Antibody variants against a Lactiplantibacillus ASCH domain-containing protein

Target sequence: MTTMQLIHPQWLLIKSGLKTIEIRLNDAKRQALQVGDIVNFIDLTTGQQLTTQLIDITRFASFESLLSEYTAVQVGSAPGTPVTQMVQEMLTLYSPVQVAQSGVVALQVRPLIGQ

Starting antibody Fv, numbered sequentially along each chain: VH: EVQLVESGGGLVQPGGSLRLSCAASGFTYDDHSDNWVRQAPGKGLEWVGEINSKLLLGTTHYAESVKGRFTISRDDSKNSLYLQMNSLKTEDTAVYYCARLSFTIGLLFISYLPDMPWGQGTTVTVSS VL: DIVMTQTPLSLSVTPGQPASISCKSSQSLLEYNKNNALNWVLQKPGQSPQRLIYEATKRSSGVPDRFSGSGSGTDFTLKISRVEAEDVGVYYCMQTKLPHTFGQGTKLEIK

Co-folded model of the target and the binder:
């Protein structure tokens, strides 16, 4: 079981099913993930947990190639958000050197209905 | 520009109920959080609760002092939000304001917009 | 809940002079995107509140550039470079994590 943190709107969008793709650097933590794994998302604002199952993992060399493969809505942006804008945002957290070294990963997740 | 107008304030007895309205007009931003904020006589501002726009599934959050007694709802066809107040207490006496926080949702962060309209307020008095 | 503490609670200023208001939070308001979840709100006598500053440093629409916000983490400051008569009122800091909370307010008066 792996725990990841999300800003509140992104956490809500996964919970609703509107966002299905979480984007991360393909670092050691993500390289250890396997399809079927349980991923818990912690809402950074409320501290609430959201249990999901990892449905698919797709690796890319860059955020541009990744973000060109999915709709803005699937990744948690407003409809029609330009790929270049989303790439610029991701690069505020992840440096081009980090991206070149590890690549990036699209994690397809599905909320689990828990009790 | 969005304009907000509250209505529905009045005098009510403890234990009573009252419904406040906030009518929005003007341009509507895609993503926003509509908030109720109150001010007791001679006191500072106190946040009451919020309701998010449709993209955030209309989720609501409340201050602990009002949870279980107050309910925020929205009617998009009338461009209005409501505050249903039940089991009112004398400490709920205040001027109630609505305010809209507009933003864009990014992959990593929220970017707030420069406009934050507030209504003029509506007065609720809870007294025997 | 995050407690917001303002100092001073009252401030008397000669027109044309600067003013400074401090706000401290019981928890960090710094988000991982480097923005801070901190607003400054002014309530002029007999009026509704109006937001002056959002994300700690950004001016809301129509706010004069004599108002500036600074700080990060737990310590924030609102500065007015030259106080004018229209600046009279009560200033609040407000944090925008949930649940939202306000400071006690700082009453600004003209000498």
């Amino acid at each position: 079981m792996t725990t990841m943190q999300l800003i509140h709107p992104q956490w809500l969008l996964i919970k609703s099913g509107l966002k299905t793709i979480e984007i991360r650097l393909n670092d050691a933590k993500r390289q250890a993930l396997q399809v079927g794994d349980i991923v818990n998302f912690i809402d950074l604002t409320t501290g609430q947990q959201l249990t999901t199952q990892l449905i698919d993992i797709t690796r890319f060399a860059s955020f541009e190639s990744l973000l060109s493969e999915y709709t803005a809505v699937q990744v948690g942006s407003a409809p029609g958000t330009p790929v270049t804008q989303m790439v610029q945002e991701m690069l505020t957290l992840y440096s081009p050197v980090q991206v070149a070294q590890s690549g990036v990963v699209a994690l397809q997740v599905r909320p689990l209905i828990g009790q | 520009e969005v304009q907000l107008v509250e209505s529905g304030g009045g005098l009510v007895q403890p234990g009573g109920s009252l419904r406040l309205s906030c009518a929005a007009s003007g341009f509507t931003y895609d993503d926003h959080s509509d908030n109720w904020v109150r001010q007791a006589p001679g006191k500072g501002l106190e946040w009451v609760g919020e309701i998010n726009s449709k993209l955030l599934l209309g989720t609501t959050h409340y201050a602990e002092s009002v949870k279980g007694r107050f309910t925020i709802s929205r009617d998009d066809s009338k461009n209005s939000l409501y505050l249903q107040m039940n089991s009112l207490k004398t400490e709920d006496t205040a001027v109630y304001y609505c305010a809209r926080l507009s933003f864009t949702i990014g992959l990593l962060f929220i970017s707030y917009l420069p406009d934050m309209p507030w209504g003029q307020g509506t007065t609720v008095t809870v007294s025997s | 809940d995050i407690v917001m503490t303002q100092t001073p609670l009252s401030l008397s200023v000669t027109p044309g002079q600067p003013a400074s208001i401090s706000c401290k939070s019981s928890q960090s308001l710094l988000e991982y995107n480097k923005n801070n979840a901190l607003n400054w709100v002014l309530q002029k006598p007999g009026q509704s509140p109006q937001r002056l500053i959002y994300e700690a440093t950004k001016r809301s629409s129509g706010v004069p550039d004599r108002f500036s916000g600074s700080g990060s983490g737990t310590d924030f400051t609102l500065k007015i470079s030259r106080v004018e008569a229209e600046d009279v009122g009560v200033y609040y800091c407000m944090q925008t994590k949930l649940p939202h909370t306000f400071g006690q307010g700082t009453k600004l008066e003209i000498k």

All structures and binding outcomes here are computed predictions, and none has been measured.

1. What does phenylalanine in place of heavy-chain Leu107 do? Result: Predicted affinity decreases, so the starting design remains the parent sequence. This CDR-H3 leucine nestles against target Val75, Gly76, Met86 and Met90, while its backbone hydrogen-bonds to target Glu89. The variant has no reliable pose, but a rigid ring may suit this nonpolar patch less well than leucine.

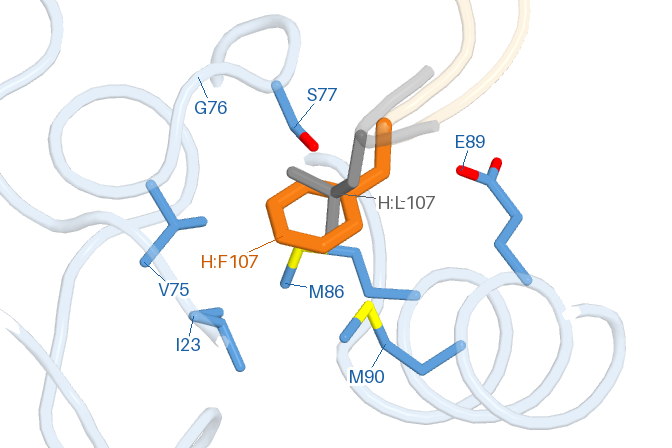
Phenylalanine in place of heavy-chain Leu107 (old side chain gray, new orange), with target Val75, Met86 and Met90 in blue. In every panel, a dashed line is a polar contact in that particular model; the text goes by what most predictions agree on, which may be fewer bonds.

2. How does tyrosine in place of heavy-chain Phe109 fare? Result: It is inferior by the score and is dropped. The CDR-H3 phenylalanine rests against target Glu89 and hydrogen-bonds to it through the backbone. Tyrosine adds only a hydroxyl, and with the new pose uncertain, the contacts do not explain the loss.

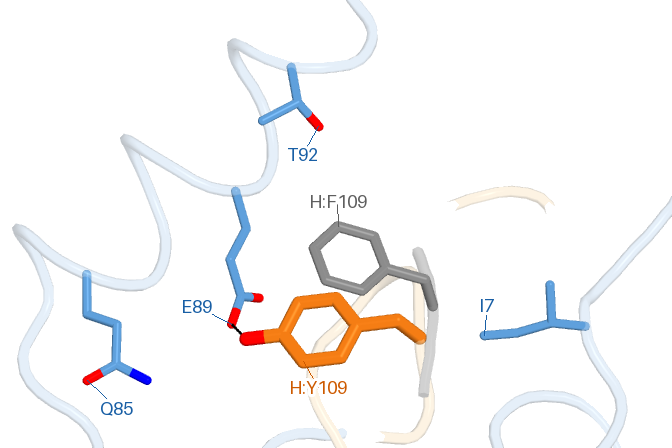
Tyrosine in place of heavy-chain Phe109, with target Ile7, Gln85, Glu89 and Thr92.

3. What about lysine in place of heavy-chain Phe109? Result: It comes out far behind in the prediction and is discarded. Lysine might seem a natural partner for target Glu89, which phenylalanine touches, but no dependable pose supports a salt bridge. A nearby opposite charge is apparently not enough.

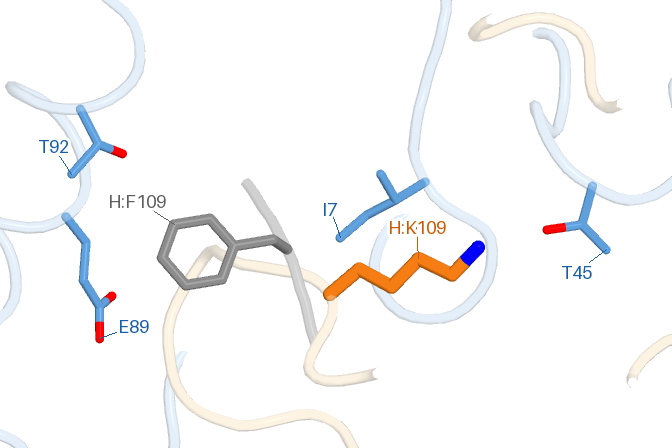
Lysine in place of heavy-chain Phe109, with target Ile7, Thr45, Glu89 and Thr92.

4. What follows from valine in place of heavy-chain Ile105 and glutamate in place of heavy-chain Leu108? Result: Predicted affinity decreases sharply, and neither CDR-H3 swap is kept. In the parent sequence, the isoleucine touches target Pro9, and the leucine meets target Glu89, Met90 and Leu93. The variant cannot be placed reliably. An acid beside another acid and two nonpolar residues is plausibly costly, though neither swap is isolated.

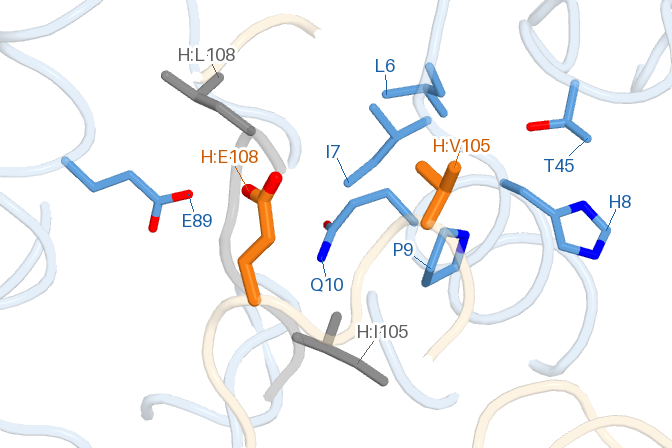
Valine in place of heavy-chain Ile105 and glutamate in place of Leu108, laid onto the earlier pose with target Ile7, Pro9 and Glu89.

5. How does isoleucine in place of heavy-chain Leu56 combine with phenylalanine in place of heavy-chain Leu107? Result: The pair is far inferior by the score, and the parent sequence stands. Heavy-chain Leu56, in CDR-H2, lies against target Pro9 and Leu12. The new contacts are uncertain, but the loss exceeds that in trial 1, suggesting that branching nearer the backbone at position 56 adds a cost.

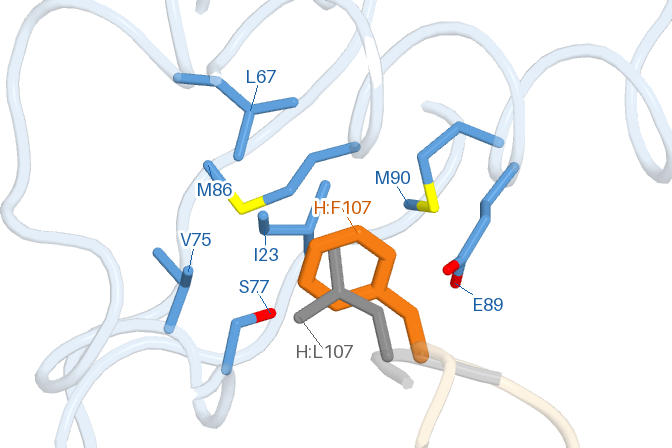
Phenylalanine in place of heavy-chain Leu107, with target Leu67, Val75, Met86 and Met90.

6. What happens with tyrosine in place of heavy-chain Asn52 and leucine in place of heavy-chain Ile110? Result: Predicted affinity increases greatly, and this becomes the parent sequence. The CDR-H2 asparagine has no consistent contact, whereas tyrosine reaches target His8 and Leu12. Position 110, in CDR-H3, touches target Pro9 either way. Heavy-chain His61 gains packing and a hydrogen bond with target His8, and heavy-chain Leu56 reaches target Leu13. Meanwhile, heavy-chain Ile105 leaves target Pro9, and heavy-chain Phe109 loses its backbone bond to target Glu89. Fuller coverage of the helix bearing His8 may explain the gain, but neither swap can be credited alone.

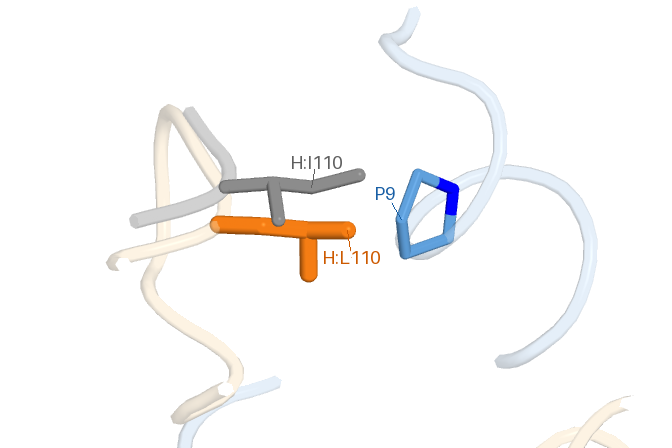
Leucine in place of heavy-chain Ile110, with target Pro9.

7. How does threonine in place of heavy-chain Leu55 compare? Result: It comes out far ahead in the prediction and joins the parent sequence. The CDR-H2 leucine leans on target Leu18, while threonine only grazes target Leu13, Ser16 and Leu18. Heavy-chain Leu107 and Leu108 also lose packing against target Glu89, and the latter loses its backbone bond there. A smaller, polar residue may sit more comfortably, but the contacts do not explain the gain.

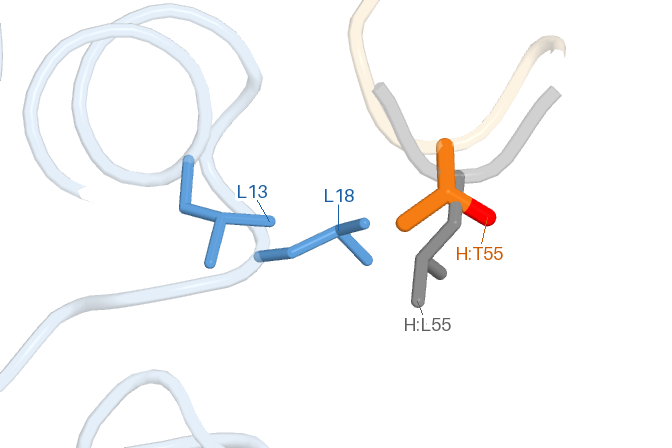
Threonine in place of heavy-chain Leu55, with target Leu13 and Leu18.

8. What does glycine in place of light-chain Lys34 do? Result: Predicted affinity is essentially unchanged, and the parent sequence stays. Neither residue at this CDR-L1 position holds a contact with the target, which probably explains the indifference.

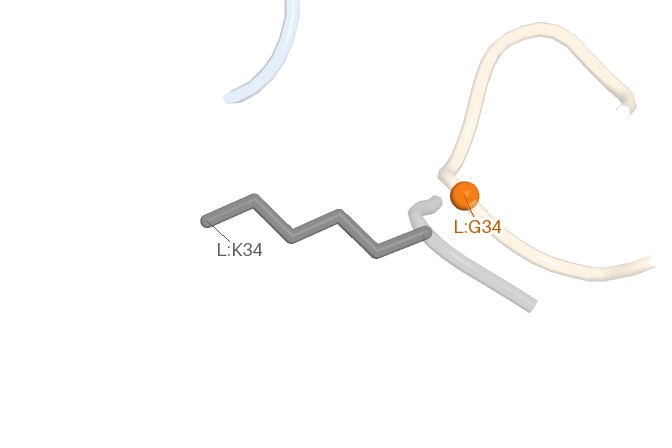
Glycine in place of light-chain Lys34, with no target residue near enough to draw.

9. What about aspartate in place of heavy-chain Ile105 with isoleucine in place of heavy-chain Leu108? Result: Far inferior by the score, the pair is dropped. The original isoleucine hydrogen-bonds through its backbone to target Ser77 and Ala78, and the leucine contacts target Met90 and Leu93. No trustworthy pose emerges, and the new charge, the altered branching or both could be responsible.

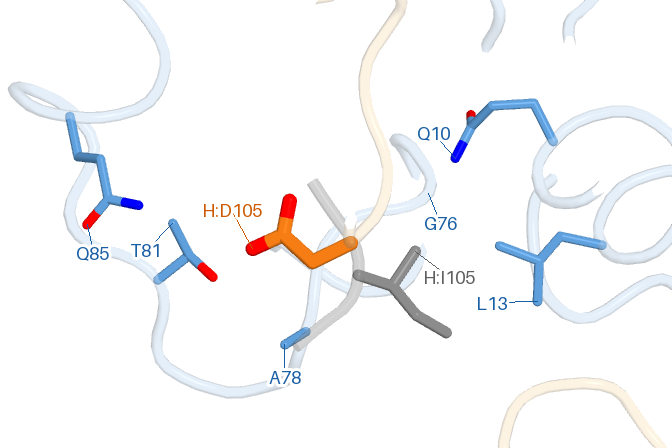
Aspartate in place of heavy-chain Ile105, with target Gln10, Leu13, Gly76 and Ala78.

10. How do isoleucine in place of heavy-chain Leu56 and asparagine in place of heavy-chain Leu107 fare? Result: They come out far behind in the prediction, and neither is retained. The first leucine covers target Pro9, Leu12 and Leu13, and the second sits among target Val75, Met86 and Met90. The variant's placement is uncertain. Burying a polar amide there is probably unfavorable, although either swap could contribute.

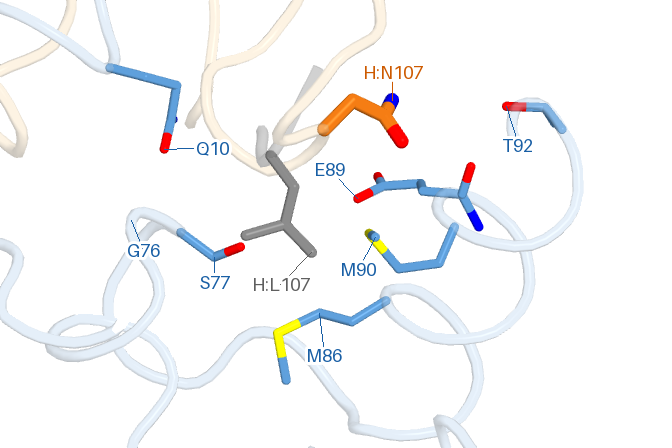
Asparagine in place of heavy-chain Leu107, with target Gly76, Met86, Glu89 and Met90.

11. What follows from phenylalanine in place of heavy-chain Leu107 and glycine in place of heavy-chain Phe109? Result: The pair is about level by the score, so the parent sequence stands. The new ring reaches target Ile23 and Leu67 and keeps both methionine contacts, but gives up target Gly76 and Ser77. Glycine loses the packing against target Glu89 and just brushes target Ile7, which light-chain Tyr32 now contacts. Given trial 1, the swaps may offset each other.

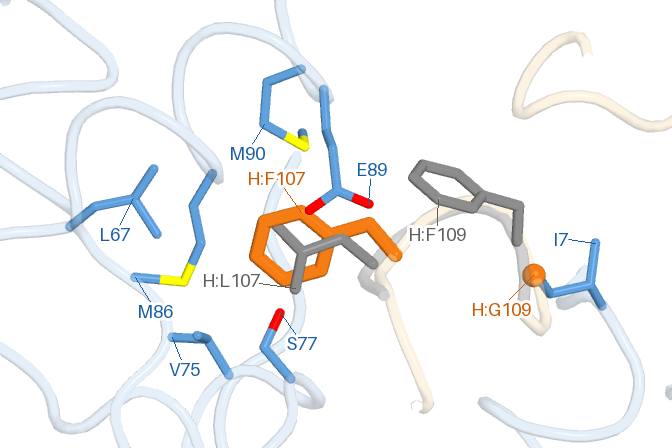
Phenylalanine in place of heavy-chain Leu107 and glycine in place of Phe109, with target Ile7, Leu67, Glu89 and Met90.

12. How does histidine in place of heavy-chain Leu108 compare? Result: Predicted affinity decreases, and leucine stays. Histidine still meets target Met90 and Leu93, but its polar ring is probably a poorer match for those nonpolar side chains. Neighboring heavy-chain Leu107 also loses touch with target Gly76 and Ser77.

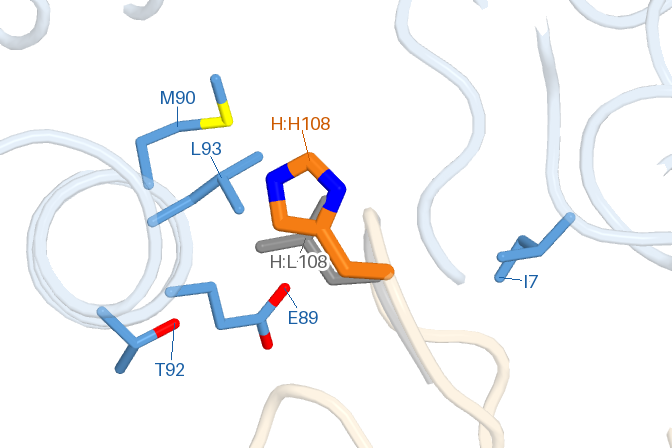
Histidine in place of heavy-chain Leu108, with target Glu89, Met90 and Leu93.

13. What happens with glycine in place of light-chain Asn33? Result: The prediction is roughly a tie, and the swap is not adopted. This CDR-L1 asparagine only skims target Thr92, so there seems little to lose when glycine makes no lasting contact. Elsewhere, packing against target Glu89 passes from heavy-chain Phe109 to Leu108, and light-chain Tyr32 meets target Ile7.

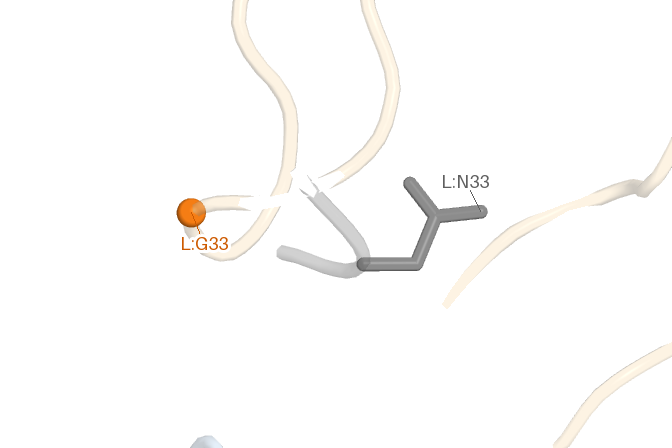
Glycine in place of light-chain Asn33, with the old binder laid onto the new pose and no target residue near enough to draw.

14. What does tryptophan in place of heavy-chain Leu56 do? Result: Predicted affinity decreases steeply, leaving the parent sequence unchanged. Leucine fits against target Pro9, Leu12 and Leu13 on one face of a helix. The double ring may be too bulky there, though no reliable pose confirms this.

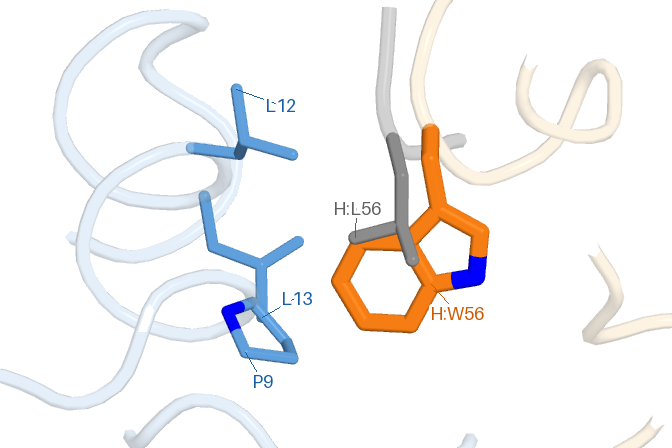
Tryptophan in place of heavy-chain Leu56, with target Pro9, Leu12 and Leu13.

15. How does leucine in place of heavy-chain Ile105 fare? Result: It is far inferior by the score and is set aside. Leucine keeps the backbone bond to target Ala78 and reaches target Leu13, but loses the bond to target Ser77. Heavy-chain Leu107 also leaves that serine, while heavy-chain Leu108 regains its contacts with target Glu89. Isoleucine's particular shape may help position the loop, but the size of the loss is unexplained.

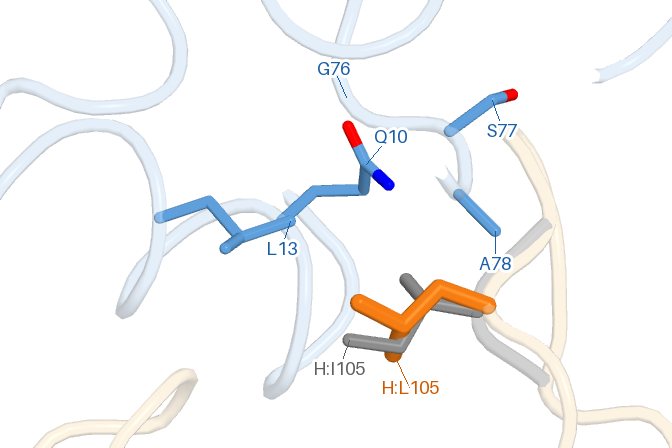
Leucine in place of heavy-chain Ile105, with target Leu13, Ser77 and Ala78.

16. What about glutamate in place of heavy-chain Gly106 with valine in place of heavy-chain Leu107? Result: The variant comes out far behind in the prediction and is discarded. Glutamate keeps the backbone bond to target Gln10 and adds a hydrogen bond to target Gln85, but brings its negative charge close to target Glu89. The shorter valine retains target Met86 and Met90 while losing Val75, Gly76 and Ser77. Repulsion and reduced packing may both contribute.

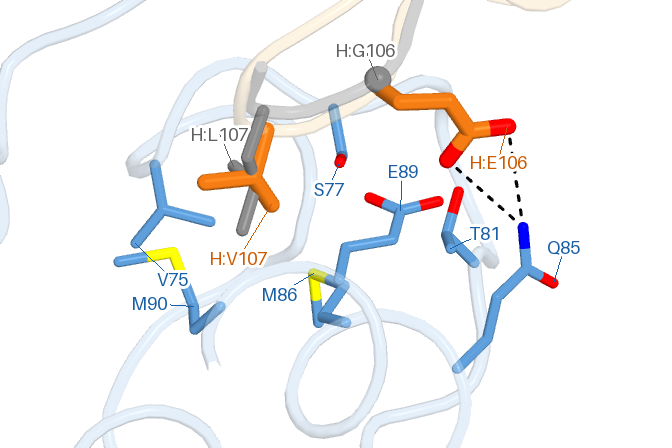
Glutamate in place of heavy-chain Gly106 and valine in place of Leu107, with target Gln85, Met86, Glu89 and Met90.

17. What does glycine in place of heavy-chain Phe109 do alone? Result: It is superior by the score and is carried forward. Glycine gives up packing against target Glu89 and only grazes target Ile7. Heavy-chain Leu108 takes up the Glu89 contact and light-chain Tyr32 settles against Ile7, although heavy-chain Leu107 leaves target Ser77. Removing the ring may let neighbors fit better. This also suggests that phenylalanine at 107 cancels glycine's benefit in trial 11.

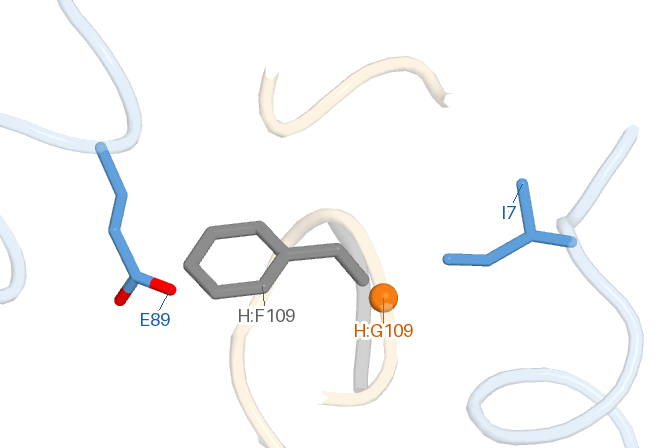
Glycine in place of heavy-chain Phe109, with target Ile7 and Glu89.

The best design overall is that of trial 17, carrying heavy-chain Tyr52, Thr55, Gly109 and Leu110. It comes out far ahead of the start in the prediction, with a confidently modelled interface.

Final sequence: VH: EVQLVESGGGLVQPGGSLRLSCAASGFTYDDHSDNWVRQAPGKGLEWVGEIYSKTLLGTTHYAESVKGRFTISRDDSKNSLYLQMNSLKTEDTAVYYCARLSFTIGLLGLSYLPDMPWGQGTTVTVSS VL: DIVMTQTPLSLSVTPGQPASISCKSSQSLLEYNKNNALNWVLQKPGQSPQRLIYEATKRSSGVPDRFSGSGSGTDFTLKISRVEAEDVGVYYCMQTKLPHTFGQGTKLEIK

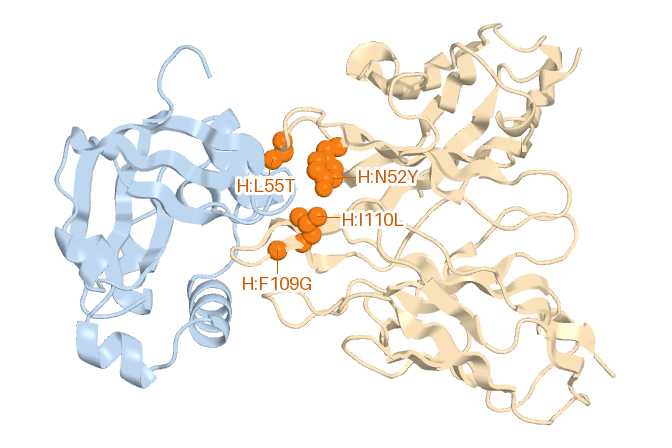
The final complex, with the target pale blue, the binder pale orange and side chains that differ from the start as orange spheres.

What does this target want from a binder? The predictions favor nonpolar side chains of specific shape on two patches. Heavy-chain Leu107 and Leu108 cover target Val75, Met86, Met90 and Leu93. Heavy-chain Tyr52, Leu56, Leu57 and Leu110, joined by Thr59 and His61, cover the target helix from His8 to Ser16. Backbone hydrogen bonds link heavy-chain Ile105, Gly106 and Leu107 to target Ala78, Gln10 and Glu89, respectively. Light-chain Tyr32 and Leu98 add contacts with target Ile7 and Thr45, while light-chain positions 33 and 34 each tolerate glycine.

In the heavy chain, the predictions also favor threonine at 55 and glycine at 109, even though both touch the target only lightly. They disfavor bulky rings at 56 and 107, histidine at 108, tyrosine or lysine at 109, and even leucine at 105. Acids at 105, 106 or 108 also look best avoided, though each appears only alongside another swap.